The target was the phage tail tube protein GTA-gp10 from Roseicitreum antarcticum.

Target sequence: MGGPNRETVVVTLSDGSALHLRFDINAVCDFEEVMTAGGFDATRELHRMETSVRPTVSAVRAMVYASAREKRPDLTLRHVGDLLRTDGEALVKAAREAMQRAAPDPAPEGEAAEKQTPPNP

Starting nanobody, numbered sequentially along the chain: QVQLQESGGGLVQPGGSLRLSCAASGSISSIFAMGWYRQPPGKQREWVATIFKGGRIRYADSVKGRFAISRDNAKNTVYLQMNDLKPEDTAVYYCNAEIFDFESWGQGTQVTVSS

This is the structural model for those sequences.
Amino acid sequence: MGGPNRETVVVTLSDGSALHLRFDINAVCDFEEVMTAGGFDATRELHRMETSVRPTVSAVRAMVYASAREKRPDLTLRHVGDLLRTDGEALVKAAREAMQRAAPDPAPEGEAAEKQTPPNP
Amino acid sequence: QVQLQESGGGLVQPGGSLRLSCAASGSISSIFAMGWYRQPPGKQREWVATIFKGGRIRYADSVKGRFAISRDNAKNTVYLQMNDLKPEDTAVYYCNAEIFDFESWGQGTQVTVSS
């Protein structure tokens, strides 16, 4: 459950350590809690991160925080803020990639039938 | 500013239980998460558990099933119920509160699990 996989983005920080980011449902919930605490509209800020609109530093910090918690639940929001000062560009790129990898695959083309077919993966 | 006061630490035999408390005071309305960390002798501090303002809870793998974090909103207090304690749980336990722009730490409370 939850081992290294295609959803996890690994970023090497300037101190040589690795940070693993994964933006699953738990990360979405953590992001929303943080942004709401800061007085932000969490849904709007998530949308800004997803659409490549220039995100706020606060949203990037929350995204990295939330995405890192699976492997580094010891990192606090303030700690992540410090990382953005030294590794911000790499972390923004990694956070966006993690969001992209977490997105559901699009439905196969041509699958528009109304017929109910139970999934049998 | 948020002040945190831990209590409830002590000496206990293996298999025993303790309940830690962390009372928050000051500007507490902006806290979005509270949690417990611990520092075993000679080792780095490690995360134990977090409870978010909305009620979501996460635990370190090493304590799942043995520890339970909870919150009493009326008292602004977070608890850590520690059951089936083992010698490796020996550490100074620290409470942490996260606010959007800063964080606060308690002074720590010693838990010693020894025969």

All structures and binding effects here were computed, not measured.

The first candidate carried E98Y and F100T in the binder's CDR3. E98 had hydrogen-bonded to the target's Y65 and L77 backbone, while F100 lay against target V34, G38, F40 and S58. In silico, this looked like a major downgrade. The model could not place the variant reliably, perhaps because a polar anchor and a hydrophobic one went together.

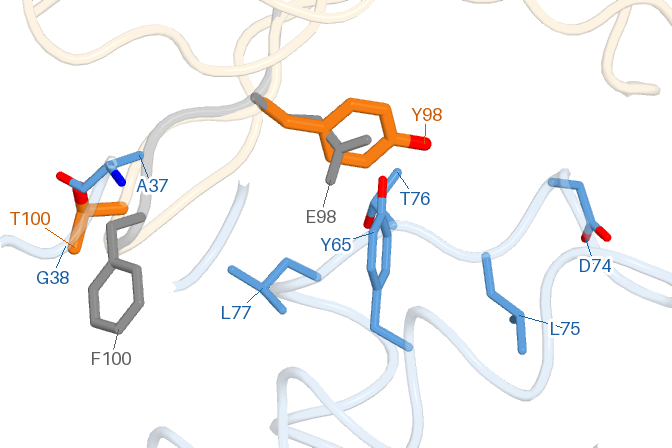
E98Y and F100T overlaid on the parent pose near target G38, Y65 and L77, with old side chains gray, new ones orange and target residues blue. The close-ups each come from a single predicted structure, whose polar contacts are dashed; the text counts only contacts that most of the models share.

Next came K53R and R58V in CDR2. K53 had grazed target E33, and R58 had sat near the like charge of target R69. The edits were predicted to make the nanobody bind better, and both entered the parent sequence. R53 brushed target E33, T36 and A37, while V58 hardly met R69. Relief of charge repulsion was a plausible reason, though neither edit was tested alone.

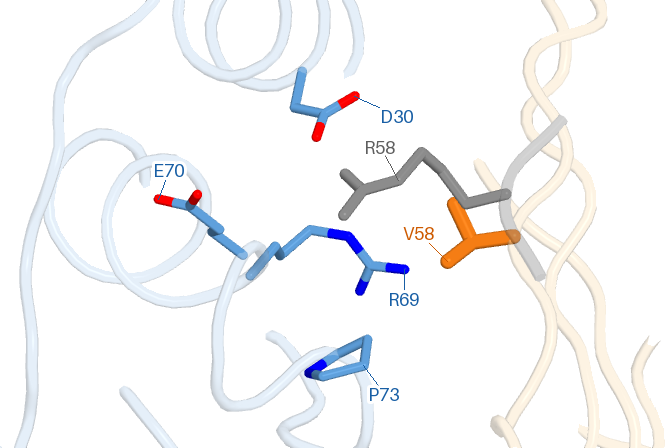
R58V near target D30, R69 and P73.

Another candidate combined F32Y and R53S. F32, in CDR1, had rested against target V34, A37, Y65 and L77, while R53 made only light contacts. The complex was expected to form far less readily. Y32 kept the same neighbors and S53 hydrogen-bonded to target E33, but binder E98 lost its bond to the L77 backbone. The added hydroxyl may have suited this largely hydrophobic patch poorly.

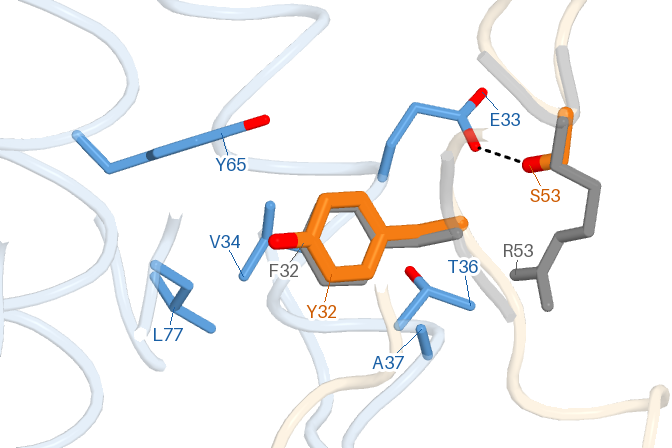
F32Y and R53S beside target E33, V34, Y65 and L77.

R53K was then paired with E103D. R53 had skimmed the target around E33, while E103 hydrogen-bonded to target T76 and leaned against R78. The modeled complex suggested looser binding. K53 only grazed E33, and D103 kept T76 but lost R78, possibly because aspartate was too short to span both.

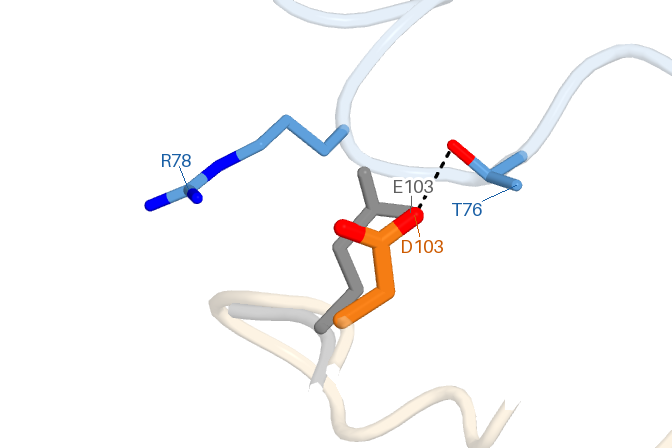
E103D beside target T76 and R78.

With F52M and V58Y, both edits fell in CDR2. F52 had contacted target D30, E33 and R69, whereas V58 scarcely reached R69. Computationally, this was an upgrade, and it became the parent sequence. M52 retained only D30, but Y58 hydrogen-bonded to D30 and lay against R69 and P73. Binder D101 also gained a salt bridge to target R61. Tyrosine probably filled space that valine had left empty, perhaps helped by the flexible methionine.

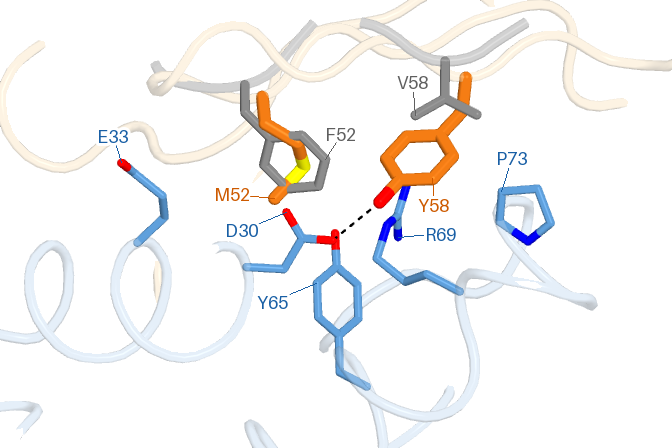
F52M and V58Y among target D30, E33, R69 and P73.

G54H and E103R followed. G54 had only brushed target E33, while E103 engaged target T76 and R78. Predicted binding was much worse. H54 hydrogen-bonded to E33, but R103 kept only a nonbonded contact with T76, and binder E98 lost its bonds to target Y65 and L77. A positive charge near R78 may have unsettled CDR3.

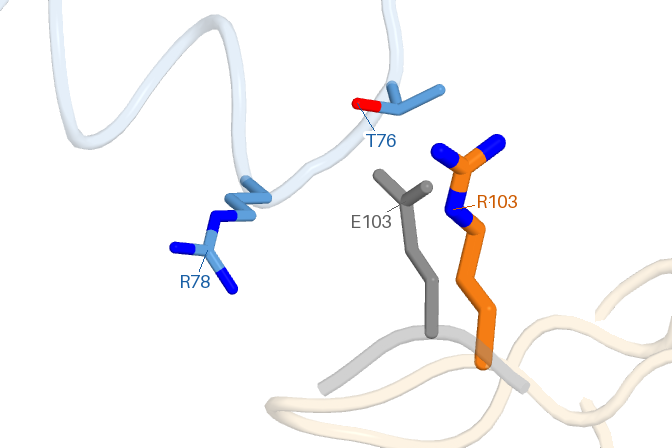
E103R beside target T76 and R78.

The next candidate carried E98Y and E103F, replacing the glutamates that hydrogen-bonded to target Y65, the L77 backbone and T76. The model expected this complex to form much less readily. No dependable binding arrangement emerged, presumably because bulky rings could not reproduce the carboxylates' bonds.

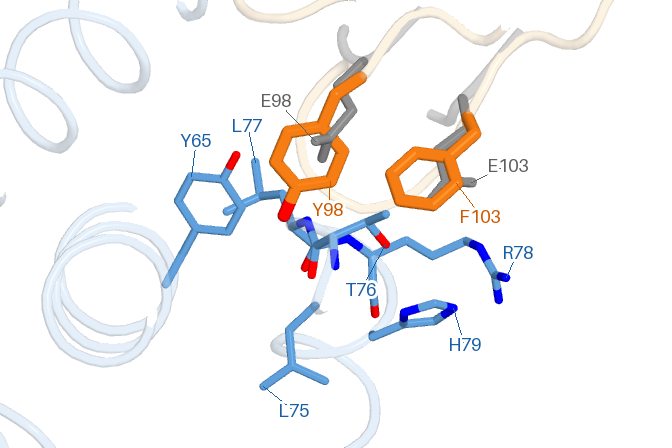
E98Y and E103F overlaid on the parent pose near target Y65, T76, L77 and R78.

S30G came with Y58E. Binder S30 had grazed target A37, and Y58 had contacted target D30, R69 and P73. Modeling suggested essentially unchanged binding, so the parent sequence stayed. G30 still grazed A37, while E58 retained only P73. The contacts did not explain this tolerance, but Y58's hydrogen bond appeared dispensable here.

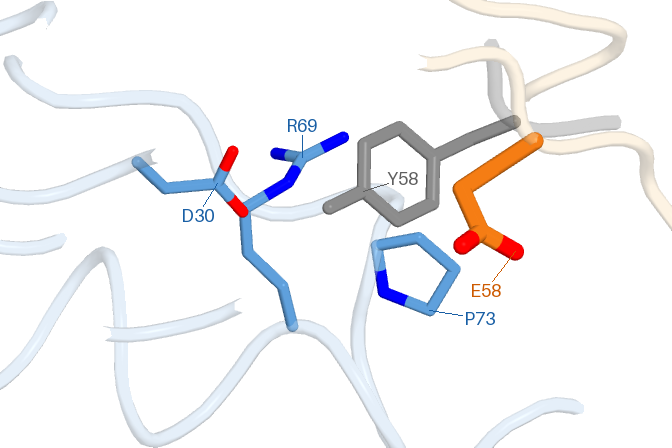
Y58E near target D30, R69 and P73.

Then G54R was combined with E103D. G54 had lain at the edge of target E33, and E103 had reached target T76 and R78. The calculation pointed to a downgrade. R54 gained a backbone hydrogen bond to E33, but D103 was left with faint contacts. Both candidates containing E103D had fallen back, suggesting that glutamate's length mattered.

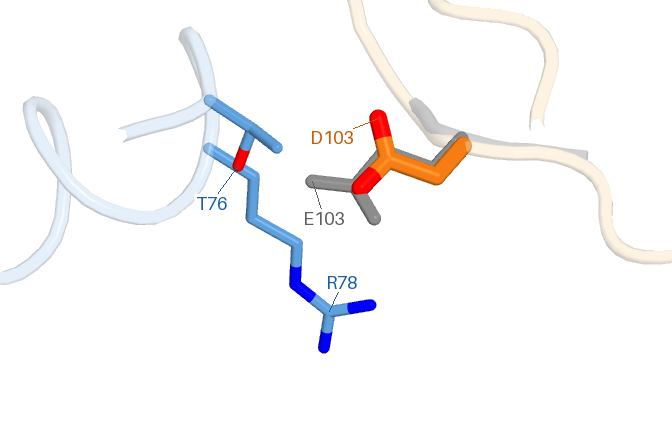
E103D near target T76 and R78.

G54D and Y58F altered the glycine beside target E33 and the tyrosine bonded to target D30. This nanobody was predicted to bind far worse. D54 put negative charge near E33, while F58 kept R69 and P73 but lost the hydrogen bond. Since Y58E had lost that bond without evident cost, repulsion at position 54 seemed the likelier cause.

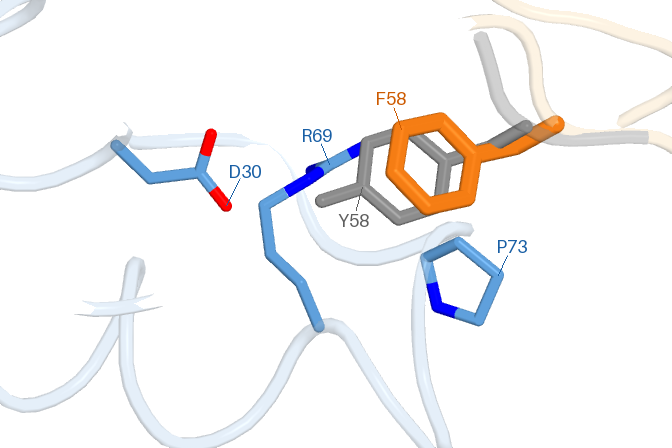
Y58F beside target D30, R69 and P73.

Another candidate joined R56S with E98D. R56 had hydrogen-bonded to target N26 and formed a salt bridge with D30, while E98 linked target Y65 and the L77 backbone. Complex formation was expected to be far less favorable. S56 hardly reached D30, and D98 kept L77 but lost Y65. Both side chains were probably too short, and serine also lacked the complementary charge.

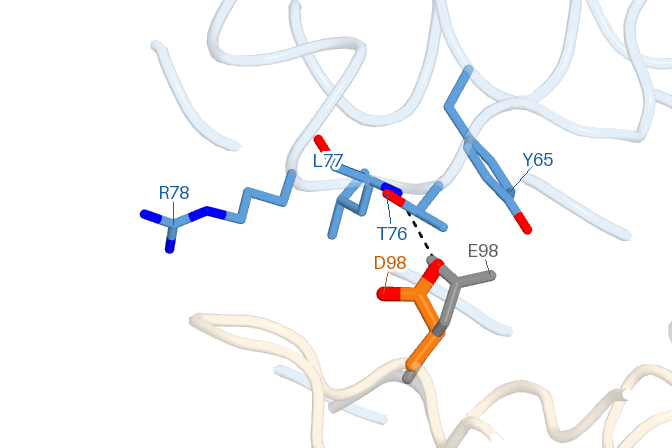
E98D near target Y65, T76 and L77.

F32M and F100Y changed the phenylalanines on either side of target V34, with F32 also touching Y65 and F100 reaching F40 and S58. The modeled complex indicated much looser binding. M32 lost Y65, while Y100 hydrogen-bonded to target R61 but left F40 and S58. Binder E98 again lost its L77 bond. This surface seemed to prefer plain aromatic rings, though either edit could have been responsible.

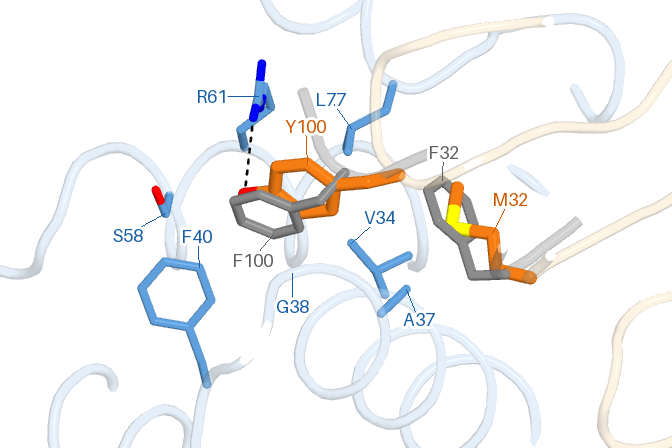
F32M and F100Y among target V34, F40, S58, R61 and L77.

R53Q and R56H replaced the arginine grazing target E33 and the one engaging target N26 and D30. In silico, the pair was a step down. Q53 rested against E33 and H56 hydrogen-bonded to D30, but the salt bridge disappeared. Removing positive charge from this acidic stretch probably hurt.

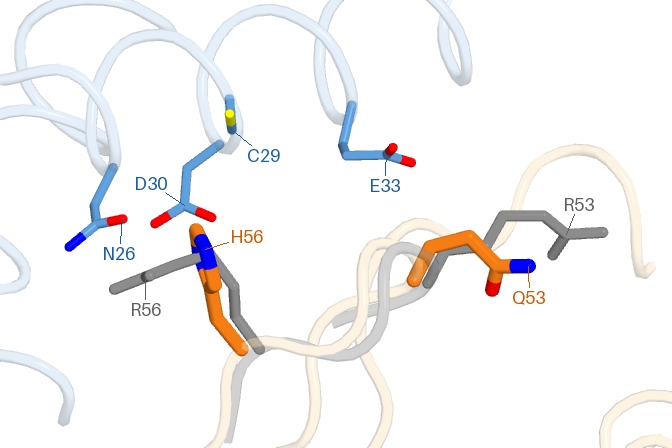
R53Q and R56H near target N26, D30 and E33.

Next were G54L and F100R. G54 had lightly met target E33, while F100 covered target V34, G38, F40 and S58. The prediction was for much poorer binding. L54 added contact with E33, but R100 retained only G38 and the backbone bond to target R61. Losing the ring's hydrophobic contacts likely outweighed any gain.

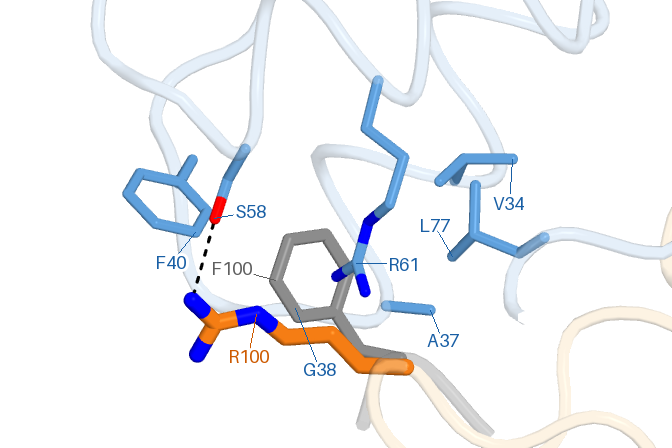
F100R among target V34, G38, F40 and R61.

T50R was tried with R56K. T50 had just reached target R69, while R56 held target N26 and D30. The complex was predicted to form less readily. R50 hydrogen-bonded to the target's P73 backbone but brought like charge near R69, and K56 made no lasting contact. Charge alone apparently could not replace arginine's reach and branched tip.

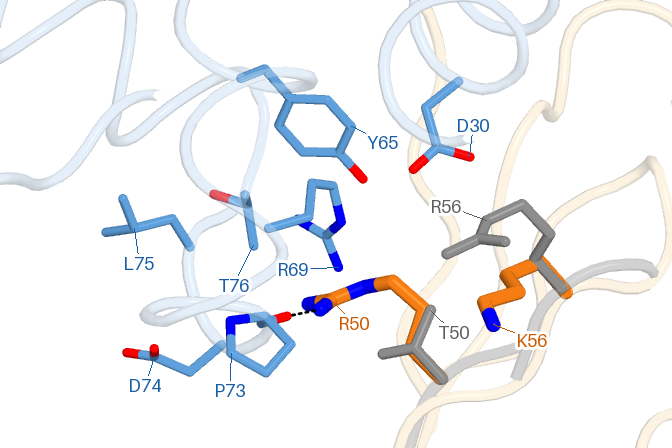
T50R and R56K near target D30, R69 and P73.

I99T and F102D changed CDR3 residues that had no consistent contact with the target. The model suggested tighter binding, and both edits entered the parent sequence. T99 brushed target L77 and D102 brushed R78, while binder D101 lost its salt bridge to target R61. Such light contacts explained little, although extra negative charge near R78 may have helped.

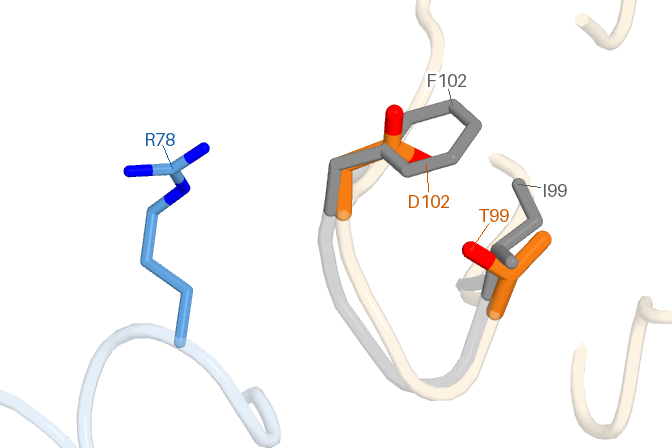
I99T and F102D, with target R78.

That candidate was the best overall, with a confidently modeled interface and far better predicted binding than the start. It carried F52M, K53R, R58Y, I99T and F102D.

Final sequence: QVQLQESGGGLVQPGGSLRLSCAASGSISSIFAMGWYRQPPGKQREWVATIMRGGRIYYADSVKGRFAISRDNAKNTVYLQMNDLKPEDTAVYYCNAETFDDESWGQGTQVTVSS

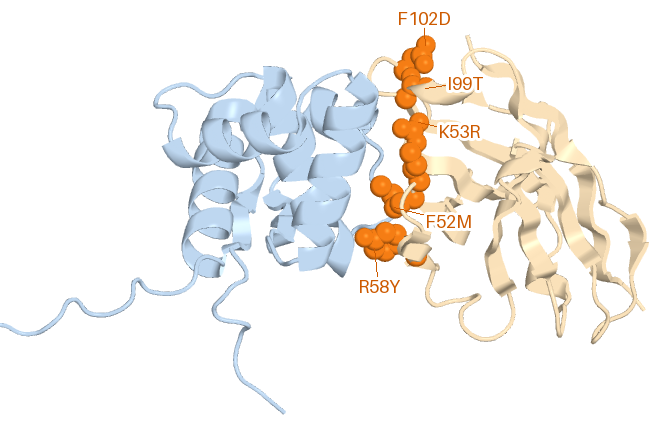
The final complex, with the target pale blue, the binder pale orange and side chains differing from the start as orange spheres.

Because the edits came in pairs, individual preferences remained inferences. The predictions favored phenylalanine at binder positions 32 and 100, covering the target surface around V34, F40 and L77. They favored glutamate at 98, bonding to target Y65 and the L77 backbone, and at 103, reaching T76 and finally forming a salt bridge with R78. In CDR2, they favored arginine at 56 against target D30 and at 53 near E33, with methionine at 52 and tyrosine or glutamate at 58. Framework W47 stayed against target P73 and D74, and small polar residues suited 99 and 102.

The predictions argued against shortening the charged anchors, replacing the CDR3 glutamates with rings, or putting like charges near target E33, R69 or R78. No candidate that replaced binder G54 was favored, and a new hydrogen bond generally failed to compensate when an established anchor was disturbed.